Minibinder variants against an Achromobacter pentapeptide repeat-containing protein

The target was a pentapeptide repeat-containing protein from Achromobacter: MTQDLLHTTTGQDVDRNTLLALIDHAAGQPLSFEDCDFQHADFSRLDLRGARFTGCAIAGASFQGATLADTTWLRCRGGQANFASADASDAVFQHCDVNNANWRRARLAAARFQGCKLTGSDFDGIACLGWSLEECLLVGALVRGVSFRKSNIMQLDFSDADLAGSDFRDTVFHGGSLRNANLKNVRFEGADLREVDLNGIDLTAAARLAGATISKTQAAALLAELRISVI

The starting minibinder was: GKEELKKLYEDTKKELEELVKDKSLTIQELKDKFHKILYEVDDILMIVKDEEMEDKFYDLFNEQFKIIQKIAAEQ

Folding the sequences together gives this model.
Amino acid sequence: MTQDLLHTTTGQDVDRNTLLALIDHAAGQPLSFEDCDFQHADFSRLDLRGARFTGCAIAGASFQGATLADTTWLRCRGGQANFASADASDAVFQHCDVNNANWRRARLAAARFQGCKLTGSDFDGIACLGWSLEECLLVGALVRGVSFRKSNIMQLDFSDADLAGSDFRDTVFHGGSLRNANLKNVRFEGADLREVDLNGIDLTAAARLAGATISKTQAAALLAELRISVI
Amino acid sequence: GKEELKKLYEDTKKELEELVKDKSLTIQELKDKFHKILYEVDDILMIVKDEEMEDKFYDLFNEQFKIIQKIAAEQ
Repeated sequence: MTQDLLHTTTGQDVDRNTLLALIDHAAGQPLSFEDCDFQHADFSRLDLRGARFTGCAIAGASFQGATLADTTWLRCRGGQANFASADASDAVFQHCDVNNANWRRARLAAARFQGCKLTGSDFDGIACLGWSLEECLLVGALVRGVSFRKSNIMQLDFSDADLAGSDFRDTVFHGGSLRNANLKNVRFEGADLREVDLNGIDLTAAARLAGATISKTQAAALLAELRISVI
Repeated sequence: GKEELKKLYEDTKKELEELVKDKSLTIQELKDKFHKILYEVDDILMIVKDEEMEDKFYDLFNEQFKIIQKIAAEQ
């Protein structure tokens, strides 16, 4: 079955009572929202499985504890959305600006983020096995204790991110940045870092890159930050 | 400990193999059962830290994701 069987709502302001009515009317079928305004609404603990959100405004909206499994979010925008403890398994976010979002303890298994602005977002305590991010801005994000082991890191901007305790063993970085990131207790054994921007990382704990591969150009740049000339 | 995680791994692997063979499940039911198993194991791994076993579970669940994605694509 194609998604043209979805119950579509277009250009509406949607609060909790409106969403509850739409859920009842859909009788178990997935909902579709186009250009809707969800700002500051409380959708906590609602079952929105399979819903599609296109061009929606979600600033300050709460999806805390909601069922968002298999949802699709295309070009949605809004800071400080709350996804804490939500089940977003297999959810897809494409070209979304969800800066400073709260993802604490969310379930993100197999979730996909492509071309998203996740700047300042909080991913503490997520369950994220099999998730993937591509071409995302994670500037200043909290991504502590998260495993990316054995993955290809495709154009992720972790500038100023807190990655403490995260696991990047056996990864390959394809572009992106780790500039000024907090790498305390991060594992890099087997990682190929040759394409990622490493400027501004704290080399006083040189073991932080133990087991990784960097280029000669990167090594020279890192030593130059310590005022050591490489010719 | 580690011996308990090894038993959990073998039990989980068997359960996942039986899960994907169950032709009576809709795709949604299959995904729901898979996620329940995944999150239950993840909760245990967050408490009982063991790097080798975490790697084995990571590989097991990633392979399972691929199988389920293929089944879903075939409808």

All structures and binding effects described here were inferred by computation, not measured.

The first variant changed the binder from E to Q at position 51 and Y to F at position 58, and was predicted to bind far more tightly than the start. On helix 3, E51 gave up salt bridges to target R169 and R187. F58 still lay against target L129 and R149, without tyrosine's hydrogen bond to the R149 backbone, while binder Q28 gained a hydrogen bond to target D70. These contacts did not readily explain the gain, and neither mutation could be credited alone. This became the reference.

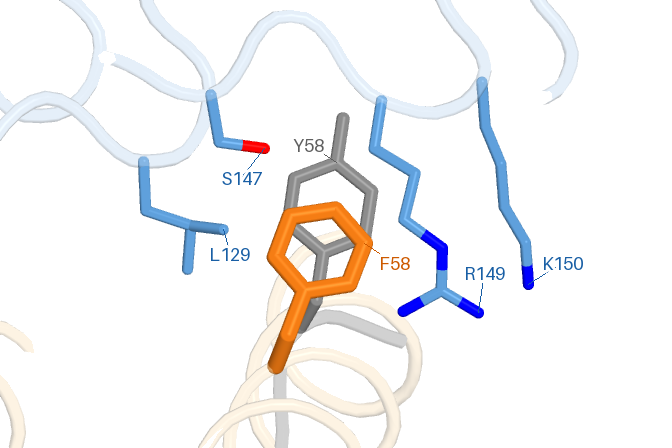
Y to F at position 58, with the old side chain gray, the new one orange, and target L129, S147, R149 and K150 blue. Each close-up shows one of several predicted models, with close polar atoms joined by dashes; only those that persist from model to model count as bonds in the text.

For K to R at position 31 with F to H at position 34, the prediction was weaker binding. On helix 2, the salt bridge from K31 to target D90 faded to a glancing contact, and H34 let go of target L129. Either loss could have mattered, and the reference stood.

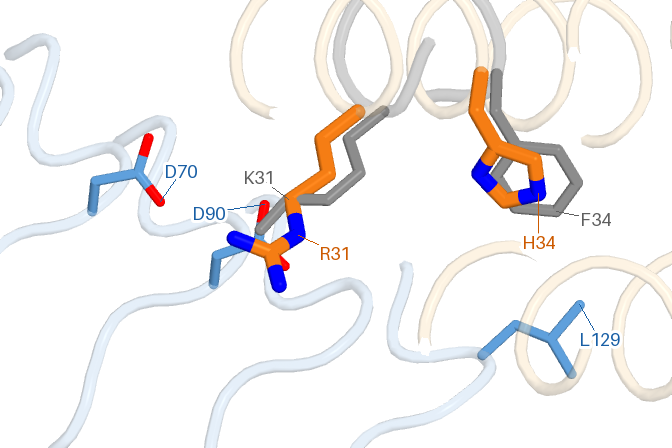
K to R at position 31 and F to H at position 34, with target D70, D90 and L129.

After Y to H at position 39 and F to Y at position 58, predicted affinity was far lower. Binder Y39 had rested against target R107, A109 and A127, hydrogen bonding to S89 and the A109 backbone. The variant could not be placed reliably, leaving its contacts unknown, and it was dropped.

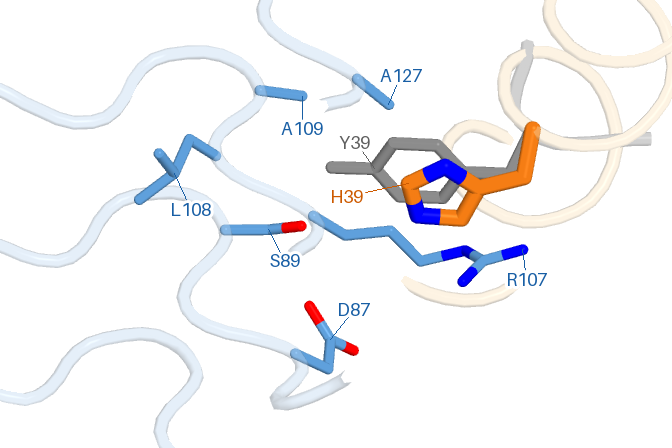
Y to H at position 39, with target S89, R107, A109 and A127.

The variant with F to E at position 65 fell sharply in predicted affinity and was set aside. The helix 3 ring had covered target A110 and G130, which glutamate hardly reached. A carboxylate was probably a poor match for this small, uncharged patch.

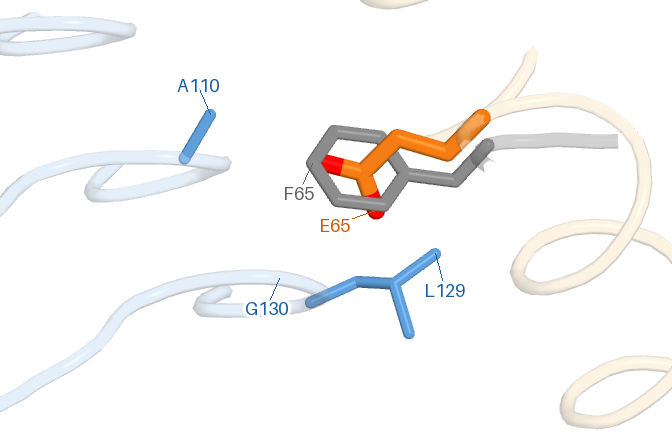
F to E at position 65, with target A110, L129 and G130.

Next came F to V at position 61 with F to H at position 65, giving a much looser binder in the model. The helix 3 phenylalanines had met adjoining target surfaces, F61 at L129 and F65 at A110 and G130. No dependable pose emerged, so lost hydrophobic cover was only a plausible explanation. Neither mutation was kept.

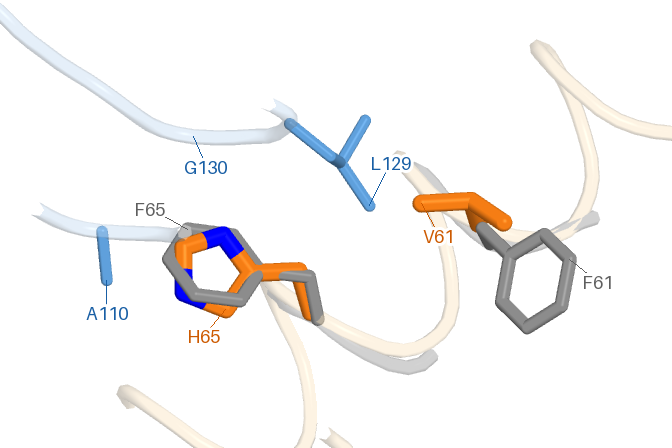
F to V at position 61 and F to H at position 65, overlaid on the reference pose, with target A110, L129 and G130.

The call for D to F at position 42 was that predicted binding went up. From helix 2, aspartate had only grazed target A127, whereas phenylalanine spread across G125, I126 and A127. The larger, nonpolar side chain presumably buried loop surface that had been left open. This variant became the reference.

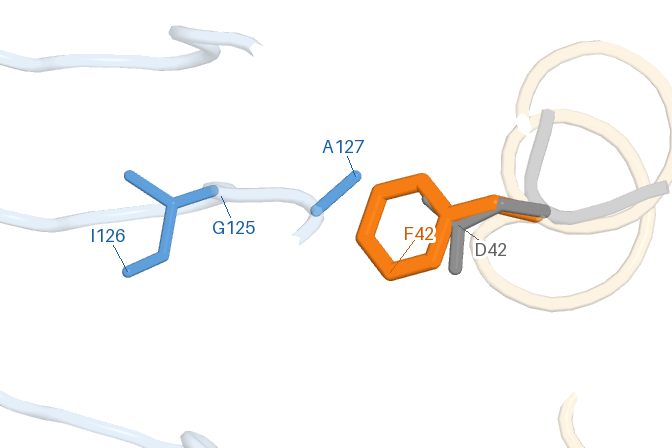
D to F at position 42, with target G125, I126 and A127.

After L to Y at position 38, computed affinity was much higher. Leucine, on helix 2, had contacted target L129. Tyrosine kept that contact, extended to A109 and A127, and hydrogen bonded to the backbone of C128 and L129. It seemed to suit a loop offering both nonpolar surface and accessible main-chain groups, and it was carried into the new reference.

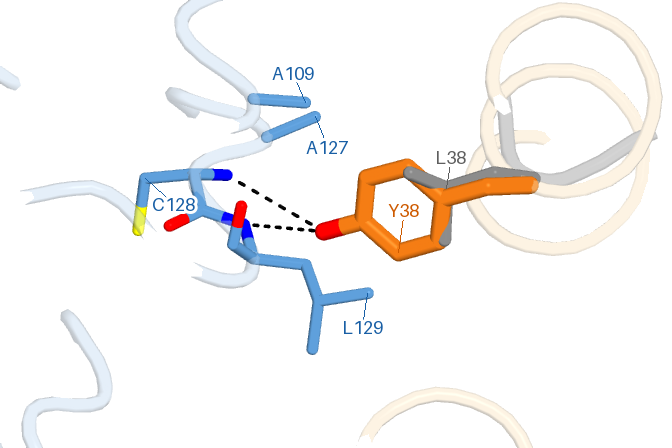
L to Y at position 38, with target A109, A127, C128 and L129.

The variant with Q to K at position 28 and N to K at position 62 roughly maintained its predicted affinity. Binder position 28 traded its hydrogen bond with target D70 for contact with the like-charged R49, while K62 on helix 3 settled against target K150. The effects may have been small or offsetting, and the reference stayed.

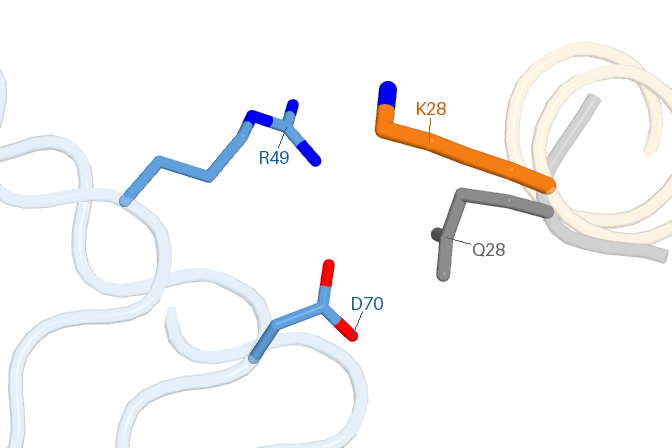
Q to K at position 28, with target R49 and D70.

The next mutation was Y to E at position 39, and the resulting binder was predicted to be far looser. Glutamate retained the hydrogen bond to target S89 and the contact with R107, but lost A109 and A127 and sat near the acidic D87. Lost packing and charge repulsion probably both contributed. It was not kept.

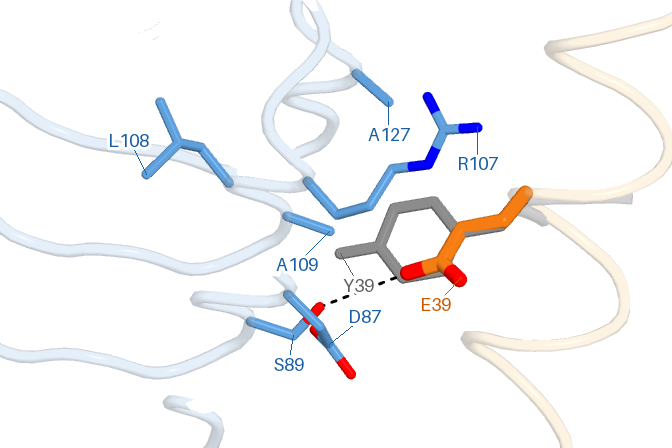
Y to E at position 39, with target D87, S89, R107 and A109.

For F to H at position 42 with F to Y at position 58, modelled binding was down. H42 held target A127 but lost I126. Y58 regained the hydrogen bond to the target R149 backbone and exchanged contact with K150 for S147, while binder D55 came near the like-charged target D167. The cost could not be assigned to either mutation, and both were dropped.

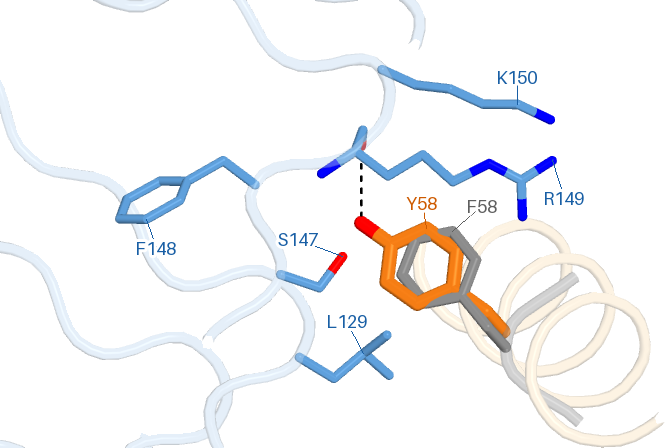
F to Y at position 58, with target L129, S147, R149 and K150.

After Y to H at position 39 alone, expected affinity was lower. Histidine still leaned on target R107, but lost the packing against A109 and A127 and the hydrogen bonds. The smaller ring apparently could not span the site as tyrosine had, and the reference was retained.

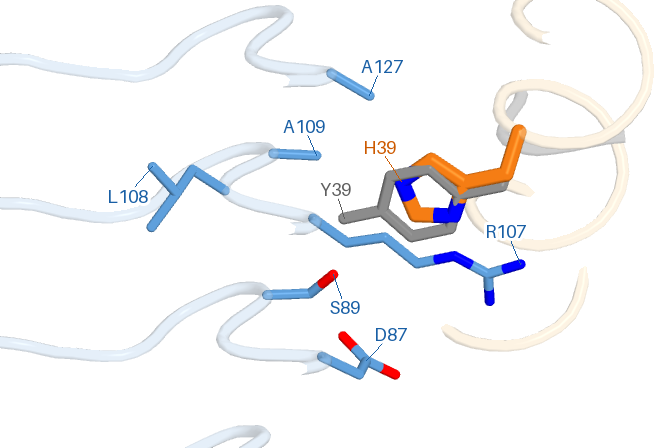
Y to H at position 39, with target S89, R107, A109 and A127.

The variant with Y to R at position 38 dropped steeply in predicted affinity and was discarded. It had no reliable bound structure to inspect. A flexible, charged side chain was presumably a poor substitute for a ring that had fitted against target A109, A127 and L129 while bonding to the backbone.

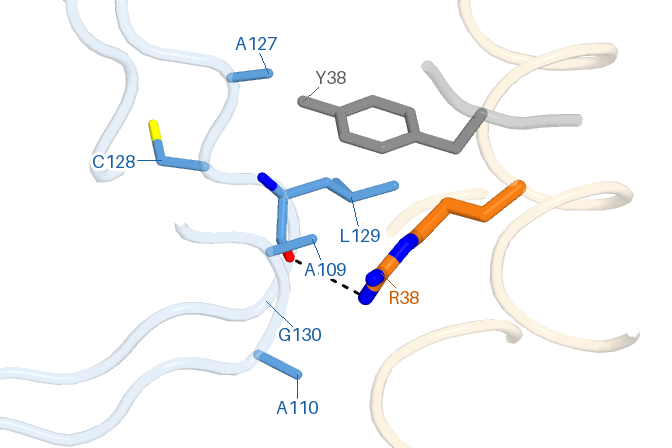
Y to R at position 38, with target A109, A127, C128 and L129.

Then came D to L at position 55 with F to Q at position 65, yielding a binder modelled as looser. On helix 3, L55 met target R149 in place of aspartate's salt bridge to R169, and binder D59 lost its bridge to target K150. Q65 touched target L129 and hydrogen bonded to its backbone, but left A110 and G130. The new contacts seemed not to repay the losses, and neither mutation went forward.

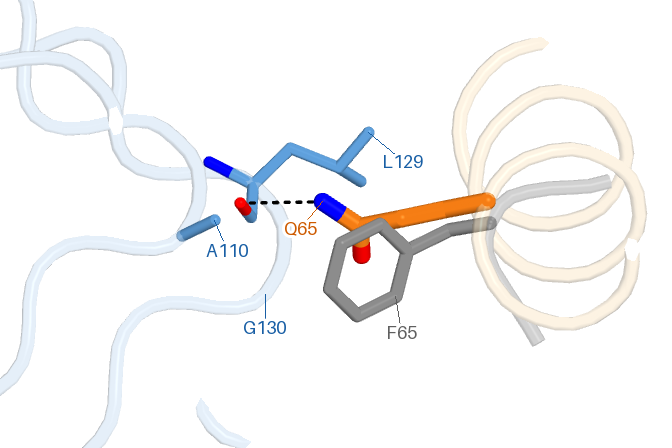
F to Q at position 65, with target A110, L129 and G130.

The prediction for Q to W at position 28 was essentially flat binding. Tryptophan only brushed target D70, where glutamine had made a hydrogen bond, suggesting that this bond near the start of helix 2 contributed little. The reference kept Q28.

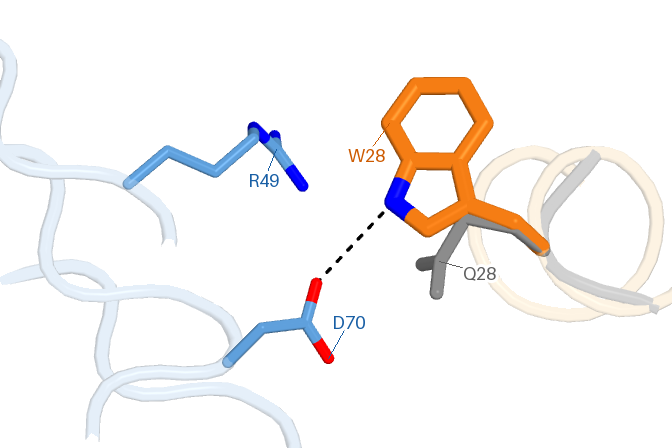
Q to W at position 28, with target R49 and D70.

After Y to V at position 39, computed affinity was far lower. Valine made no lasting contact with the target, and the losses ran along helix 2: binder Q28, D32 and H35 lost their interactions with target D70, R49 and S89, respectively. This suggested that tyrosine helped seat the helix, and it stayed.

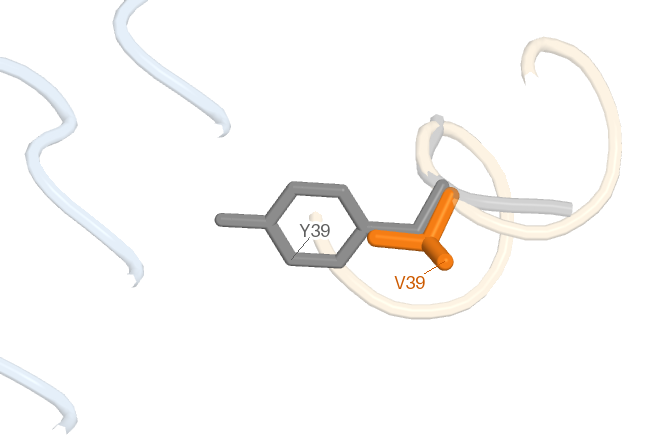
Y to V at position 39, with the old binder overlaid on the new pose and no target residue near enough to draw.

The variant with Y to Q at position 39 decreased in predicted affinity and was not adopted. Like histidine, glutamine kept only the contact with target R107. An ability to hydrogen bond seemed insufficient without tyrosine's reach and broad ring.

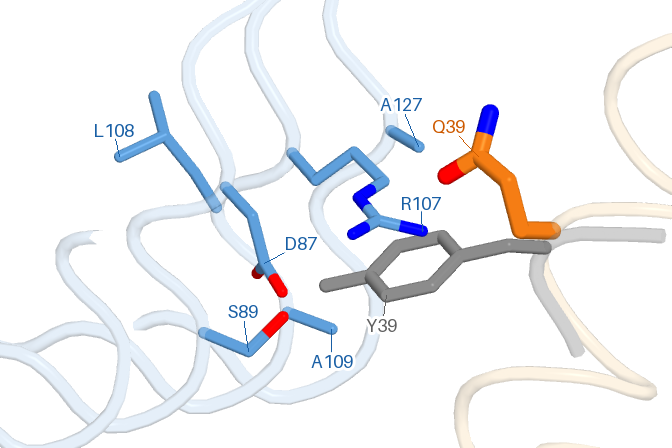
Y to Q at position 39, with target S89, R107, A109 and A127.

With D to F at position 11, the binder was predicted to be about as tight as the reference. This helix 1 position made no persistent target contact with either side chain, which likely explained the indifference. The mutation was left out.

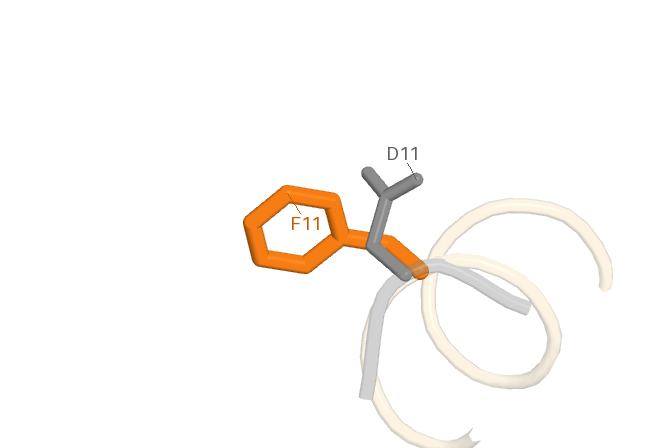
D to F at position 11, with no target residue near enough to draw.

For D to L at position 59, the call was little change in modelled binding. Salt bridges from helix 3 to target R149 and K150 gave way to marginal contacts. Such bridges may be worth little when water competes for the charges. The reference stood.

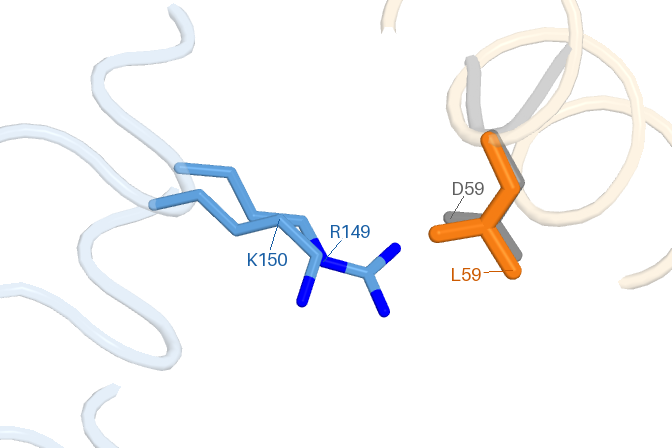
D to L at position 59, with target R149 and K150.

The best design overall combined L to Y at position 38, D to F at position 42, E to Q at position 51 and Y to F at position 58. It had a confidently modelled interface and was predicted to bind far better than the start: GKEELKKLYEDTKKELEELVKDKSLTIQELKDKFHKIYYEVFDILMIVKDQEMEDKFFDLFNEQFKIIQKIAAEQ

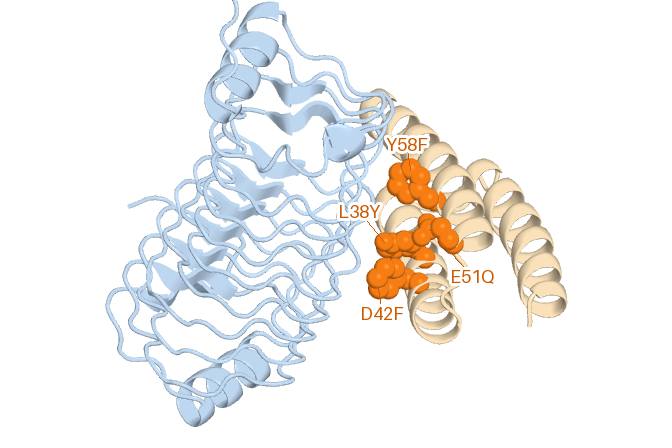
The final complex, with the target pale blue, the binder pale orange and side chains differing from the start as orange spheres.

The predictions favored aromatic side chains laid over the target loops around A109 and I126 to G130. On binder helix 2, that meant tyrosines at 38 and 39, combining packing with hydrogen bonds to the target backbone, and phenylalanine at 42. On helix 3 it meant phenylalanine at 65. Binder F34, F58 and F61 gathered around target L129 and looked worth keeping, though they were changed only in paired mutations, as was position 51.

Binder positions 11, 28 and 59 tolerated the substitutions tried, and salt bridges were an unreliable guide to predicted affinity. The predictions argued most strongly against charge in the aromatic core, whether arginine at 38 or glutamate at 39 or 65, and disfavored every smaller replacement tried for Y39.